Target, an Asp23/Gls24 family envelope stress response protein from Rhizobium: MTITAETSSVPGFVAELVRAANEVDRLTAGEIESLLLRAMTPVRDLREQAGIPGSGTERDAIVRLDVAAKGVVRFSHANVSAILREAADMVRTLRIVVDSGTVVSLKSSGSSSSDRS

Starting design, a 94-residue minibinder: PTEEEKEELEDILKETISFILEEKEKIKDLIPKEESPFLNYVKQREVIRKRFKEYAKGMPPKREEKALRNFNIAFLLATDDEGKNLTLTLKPRQ

Co-folded model of the target and the binder:
Amino acid sequence: MTITAETSSVPGFVAELVRAANEVDRLTAGEIESLLLRAMTPVRDLREQAGIPGSGTERDAIVRLDVAAKGVVRFSHANVSAILREAADMVRTLRIVVDSGTVVSLKSSGSSSSDRS
Amino acid sequence: PTEEEKEELEDILKETISFILEEKEKIKDLIPKEESPFLNYVKQREVIRKRFKEYAKGMPPKREEKALRNFNIAFLLATDDEGKNLTLTLKPRQ
């Protein structure tokens, strides 16, 4: 009950993911799946705030998180730990970009030019 | 951040993304595909990070630190925008 502020905080969630990565042996597949699915929200939200597009394909981090969460039972504990650690790092990195006021804008080659008219 | 720091970070991100895209092509046949795209992502990132660490040693210490710190976001961007030219724009805080 005294952790209401942490349930909505990005730093608190990052710490939760890191702790889970260190304690994979103590977690059920369902708990790990839940953590990875929960990570999709801050990744999506922070990415949008940073101006980073998402393709919706397997190249998209959101899709990769979803697929990983659904397949967690097939991974070794070492692979699960690596996945959780990477999810934590992804959220932390995006948070830093957003907090710095940095907005990333990506453009495809040649798509920004239509004959300089 | 100052205008110079912002420009340096933009340059670092573009350079890092370009490095990652080139290295992804080099290693695509060296790392067995995992069933999970996320595991493929993690394994590729760690291989390329090690190569990038060697590459970054030629940078001034402050730039090297920024490049390594921002490697994960550069890798995320490179992976989703596979093979595209990138024009990075960093906006100052308001």

The site spans a helical face of the target and a neighbouring strand. The face carries charged Arg64 and Glu86 and nonpolar Met90, Leu94 and Val97, while the strand offers Val104 and Leu106. The binder meets them mainly with its second and third helices and its own strand.

Every structure and every effect on binding described here is computed, not measured. Each variant is compared with the baseline, the best design up to that point, and all replacements are in the binder.

## Variant 1

Q: What does arginine in place of Tyr41, in the second helix, do?

A: The variant is predicted to bind far more tightly and becomes the baseline. Tyrosine rests against target Arg64, whereas arginine reaches target Met90 and forms a salt bridge with Glu86. Pairing with that acid plausibly explains the gain.

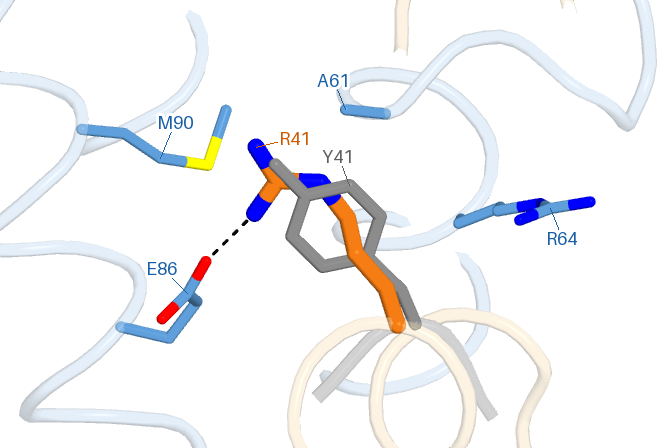
Arginine in place of Tyr41 near target Arg64, Glu86 and Met90, with the old side chain gray, the new one orange and target residues blue. Here and below, any dashes link polar atoms that lie close in one sampled model; the text goes by what most predictions agree on, which may be fewer bonds.

## Variant 2

Q: What about lysine in place of Arg41, with histidine in place of Asn72 in the third helix?

A: Predicted binding is much weaker. Arg41, with its salt bridge to target Glu86, is gone, as is the lightly engaged Asn72. The binder cannot be placed reliably, so its new contacts are unknown and neither replacement can be singled out.

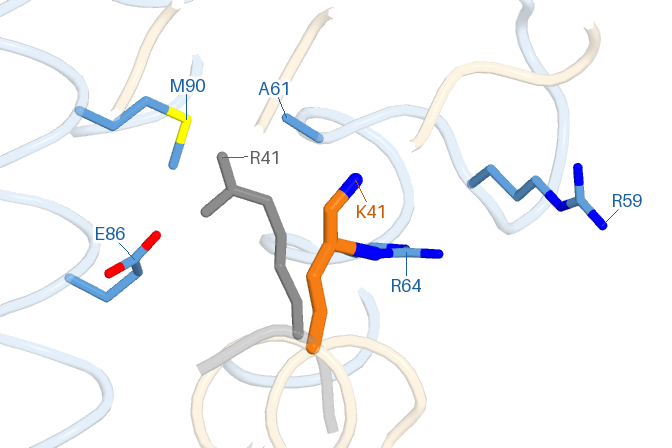
Lysine in place of Arg41, with target Arg64, Glu86 and Met90.

## Variant 3

Q: How does methionine in place of Leu76, in the third helix, fare?

A: It comes out behind in the prediction. Methionine keeps leucine's contacts with target Thr93 and Leu94 and adds Met90, so contacts alone do not explain the loss. Its more flexible chain may cost more to hold still.

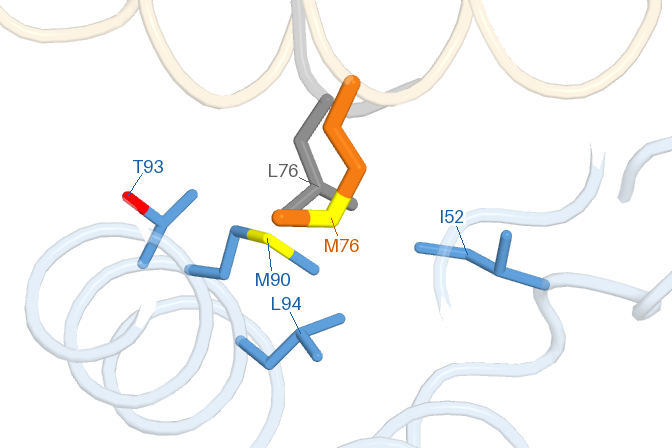
Methionine in place of Leu76, with target Met90, Thr93 and Leu94.

## Variant 4

Q: What follows from tyrosine in place of Leu76, with glutamine in place of Thr89 in the strand?

A: The pair is predicted to be very harmful. Tyrosine keeps target Leu94, loses Thr93 and hydrogen bonds to Arg47, while glutamine lacks threonine's backbone hydrogen bond to target Ser105. A bulky polar ring at a leucine site, loosened strand pairing or both could be responsible.

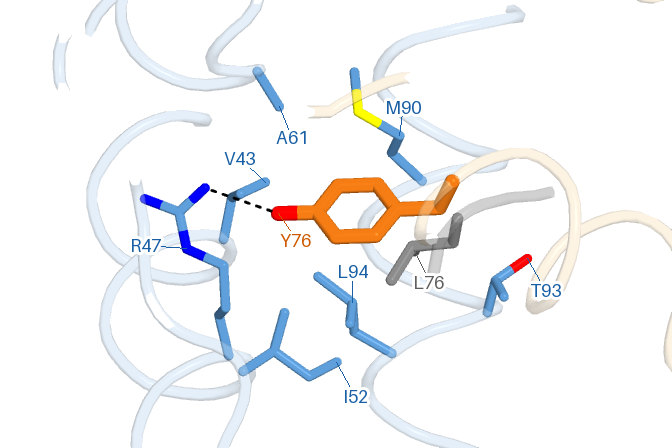
Tyrosine in place of Leu76, with target Arg47, Met90 and Leu94.

## Variant 5

Q: Does glutamate in place of Asp80, late in the third helix, matter?

A: Yes, it is predicted to bind far more weakly. Either acid forms a salt bridge with target Arg47 and lies near the like-charged Asp60, leaving the drop unexplained by its contacts. The longer chain may simply fit poorly.

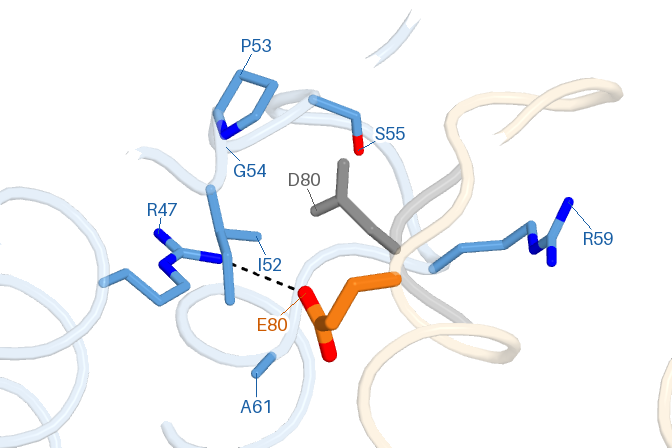
Glutamate in place of Asp80, with target Arg47, Ser55 and Arg59.

## Variant 6

Q: What does histidine in place of Asn72 do alone?

A: It falls far behind in the prediction. Asparagine only grazes target Asp89 and Thr93. Histidine hydrogen bonds to Asp89, but binder Leu76 loses target Thr93, and binder Arg41 lies near the like charge of target Arg64. The ring may unsettle its neighbours, and could account for variant 2 without any harm from lysine.

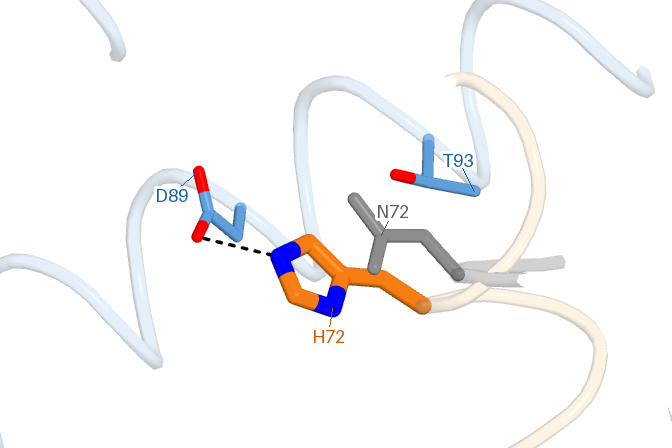
Histidine in place of Asn72, with target Asp89 and Thr93.

## Variant 7

Q: What happens in the second helix with glutamine in place of Phe38 and tyrosine in place of Arg41?

A: Predicted binding is stronger, and both carry forward. Glutamine gives up phenylalanine's contacts with target Leu65 and Met90, keeps Ile83 and hydrogen bonds to Arg64. Tyrosine lies against target Arg64 and Glu86, without arginine's salt bridge.

Since Tyr41 is restored, this design differs from the start only by Gln38. Alongside tyrosine, then, the predictions prefer glutamine to phenylalanine, perhaps because an amide suits the charged surroundings.

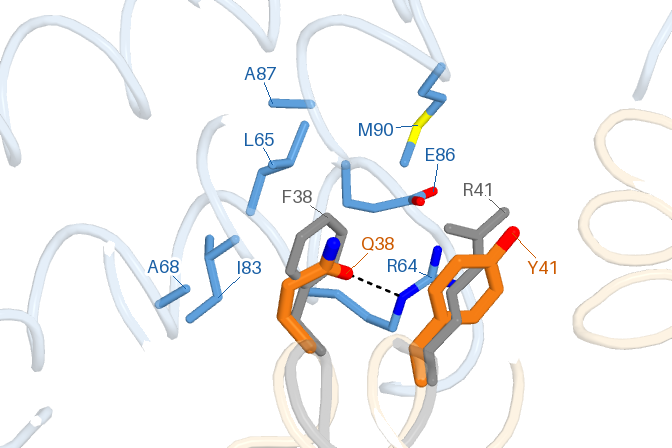
Glutamine in place of Phe38 and tyrosine in place of Arg41, with target Arg64, Ile83 and Glu86.

## Variant 8

Q: How do leucine in place of Ile73 and methionine in place of Asp81, both in the third helix, compare with the baseline?

A: Together they are predicted to be helpful, and both are kept. Leucine covers target Thr93 and Val97 as isoleucine does. Asp81 has no lasting partner, whereas methionine reaches target Leu106. That added nonpolar contact is a plausible cause, though neither replacement is tested alone.

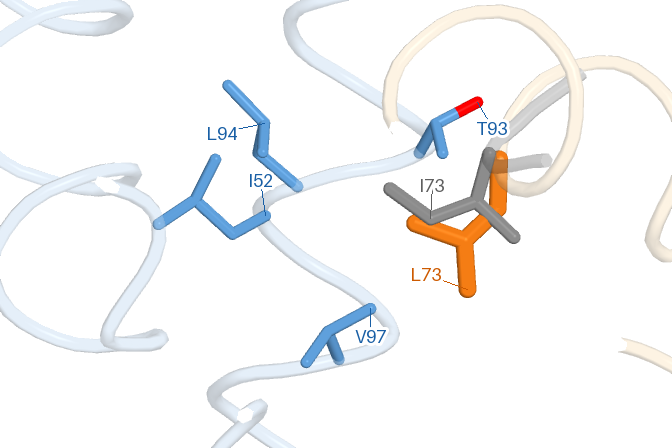
Leucine in place of Ile73, with target Thr93, Leu94 and Val97.

## Variant 9

Q: What about histidine in place of Leu73, with methionine in place of Lys91 in the strand?

A: This variant is predicted to bind more weakly. Histidine still meets target Thr93 and Val97. Methionine retains the backbone hydrogen bond to target Val103 and removes a like charge near Lys107. A polar ring may suit the patch at Val97 less well, but the two effects cannot be separated.

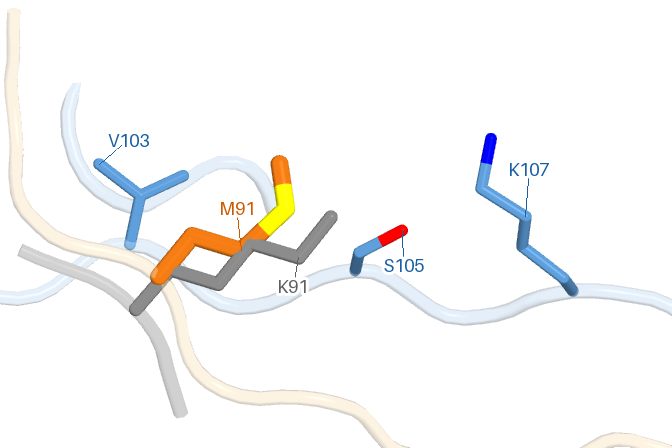
Methionine in place of Lys91, with target Val103, Ser105 and Lys107.

## Variant 10

Q: What do tyrosine in place of Pro37 and asparagine in place of Gln38 do early in the second helix?

A: They come out behind in the prediction. Tyrosine adds target Arg59 to proline's contacts. Asparagine keeps the hydrogen bond to target Arg64 but loses the one glutamine makes to Glu86 in this baseline, along with contacts to Ala68 and Ile83. It may be too short, although tyrosine could share the blame.

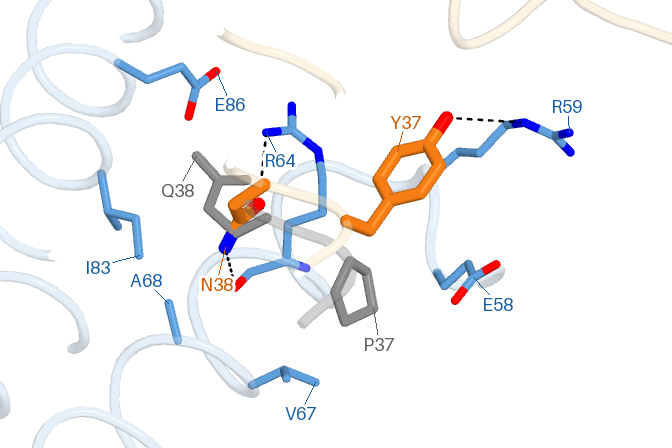
Tyrosine in place of Pro37 and asparagine in place of Gln38, with target Arg59, Arg64 and Glu86.

## Variant 11

Q: How does asparagine in place of Leu88, in the strand, fare?

A: Predicted binding is far weaker. Leucine lies against target Leu106, while asparagine finds no consistent partner. The binder shifts, and its Met81 also loses Leu106, suggesting that this nonpolar cluster helps hold the binder in position.

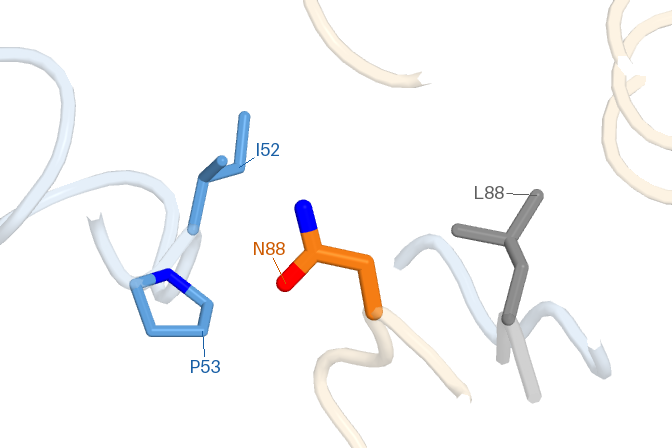
Asparagine in place of Leu88, with target Ile52 and Pro53 and the old binder laid onto the new pose.

## Variant 12

Q: What is the effect of valine in place of Leu73?

A: It is predicted to be harmful. Valine still touches target Thr93 and Val97, but binder Leu76 loses target Met90 and binder Thr87 loses its hydrogen bond to target Ser109. The shorter side chain may seat the helix less well.

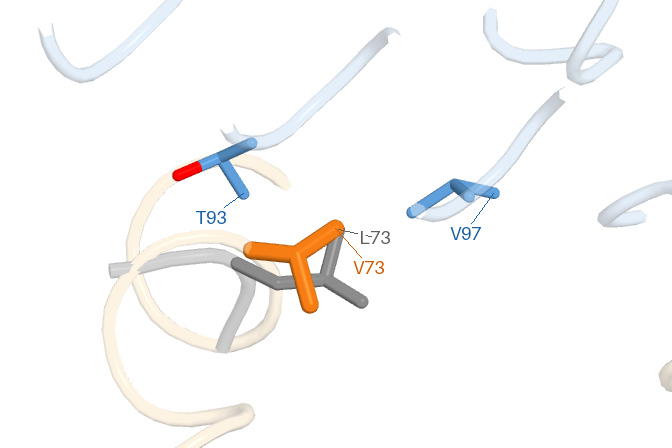
Valine in place of Leu73, with target Thr93 and Val97.

## Variant 13

Q: Does aspartate in place of Ser36, in the loop before the second helix, matter?

A: It is predicted to be harmless but no real improvement, so serine stays. Both residues touch target Phe75, and the added charge finds no partner, which may be why so little changes.

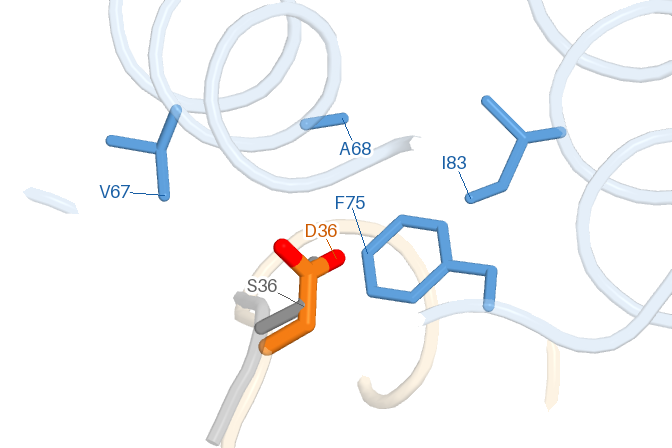
Aspartate in place of Ser36, with target Phe75 and Ile83.

## Variant 14

Q: What follows from glycine in place of Leu77 in the third helix, with tyrosine in place of Glu82 in the next loop?

A: The variant is predicted to bind much more weakly. Glycine loses leucine's contact with target Ile52 and generally destabilizes helices. Tyrosine stays against target Arg59 but lacks glutamate's salt bridge and backbone hydrogen bond to it. Either replacement could be costly.

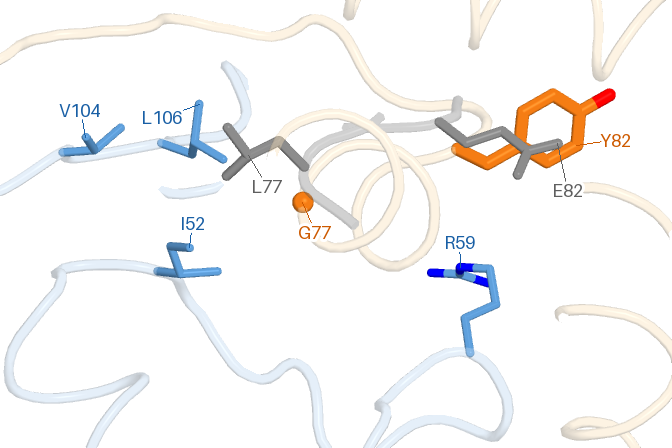
Glycine in place of Leu77 and tyrosine in place of Glu82, with target Ile52, Arg59 and Leu106.

## Variant 15

Q: What about tryptophan in place of Pro37 and glutamine in place of Tyr41?

A: They come out far behind in the prediction. Tryptophan adds target Arg59, but glutamine keeps neither of tyrosine's contacts, Arg64 and Glu86. Binder Val42 and Arg45 also lose target Glu86, as though one or both replacements loosen the second helix from the site.

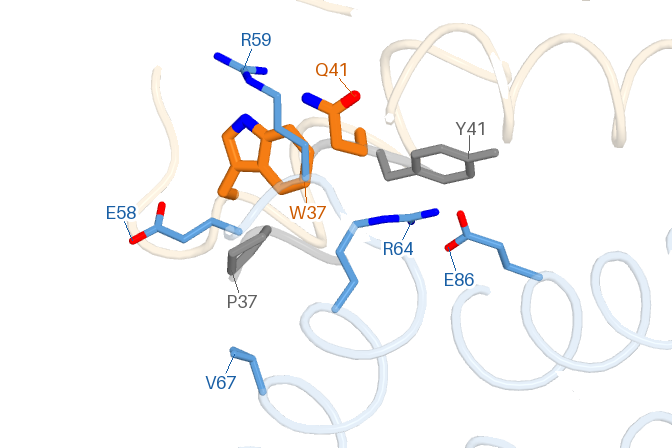
Tryptophan in place of Pro37 and glutamine in place of Tyr41, with target Arg59, Arg64 and Glu86.

## Variant 16

Q: How does glutamine in place of Tyr41 fare with leucine in place of neighbouring Val42?

A: Predicted binding is again much weaker. Both positions leave target Glu86: glutamine hydrogen bonds to the backbone of target Arg59, and leucine meets Ile83. Binder Gln38 also loses its hydrogen bond to target Arg64. Gln41, shared with variant 15, is a likely culprit but is never isolated.

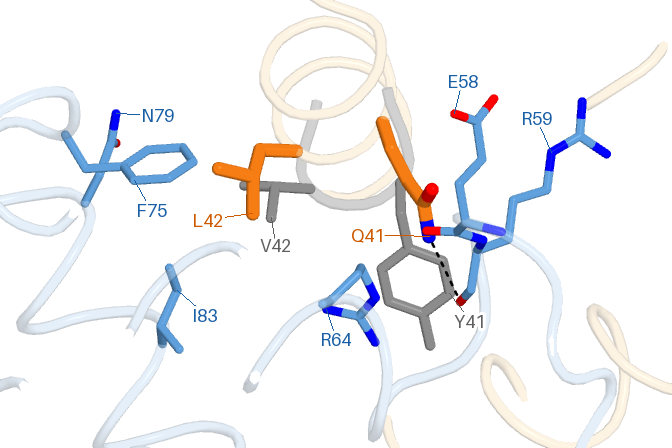
Glutamine in place of Tyr41 and leucine in place of Val42, with target Arg59, Arg64 and Ile83 and the old binder laid onto the new pose.

## Variant 17

Q: What does leucine in place of Lys6, in the first helix, do?

A: It is predicted to bind more tightly and is kept. Lysine only brushes target Thr102, whereas leucine settles against it. Better nonpolar contact probably supplies the gain, even though binder Glu82 loses its salt bridge to target Arg59.

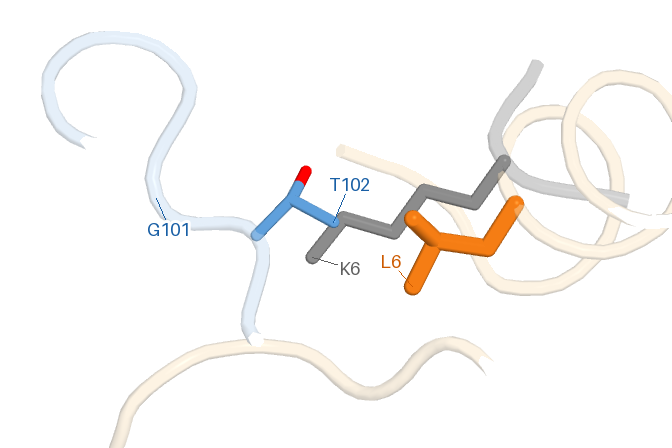
Leucine in place of Lys6, with target Gly101 and Thr102.

## What the target wants

Variant 17 is the best design overall, predicted to bind far more tightly than the start, from which it differs by Leu6, Gln38, Leu73 and Met81.

Final sequence: PTEEELEELEDILKETISFILEEKEKIKDLIPKEESPQLNYVKQREVIRKRFKEYAKGMPPKREEKALRNFNLAFLLATDMEGKNLTLTLKPRQ

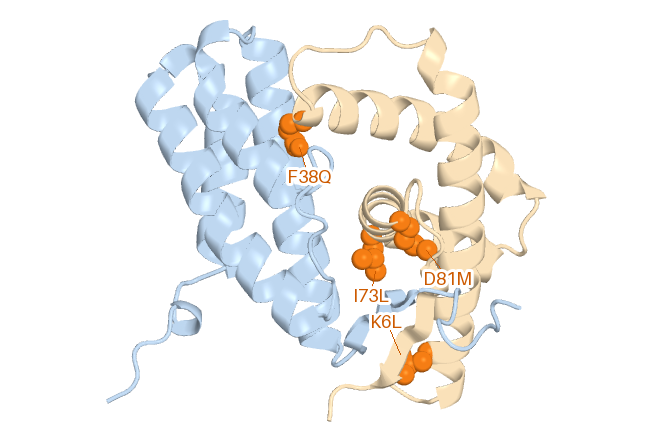
The final complex, with the target pale blue, the binder pale orange and side chains that differ from the start as orange spheres.

Against target Arg64 and Glu86, the predictions favor polar groups with enough reach: binder Gln38 together with Tyr41, backed by the salt bridge from Arg45. Arginine at 41 is strongly favored beside Phe38 but untested beside Gln38.

Elsewhere they favor well-fitted nonpolar side chains. Binder leucines 73, 76 and 77 cover the patch around target Ile52, Leu94 and Val97, binder Met81 and Leu88 meet target Leu106, and binder Leu6 meets target Thr102. The binder's Thr87, Thr89 and Lys91 pair with the target strand through their backbones.

Position 36 tolerates aspartate, but the predictions argue against histidine at 72, valine at 73, methionine at 76, glutamate at 80 and asparagine at 88. Asparagine at 38, glutamine at 41, histidine at 73, tyrosine at 76 and glycine at 77 are suspect too, though seen only in pairs. An added contact does not ensure stronger predicted binding, especially when neighbouring contacts are lost.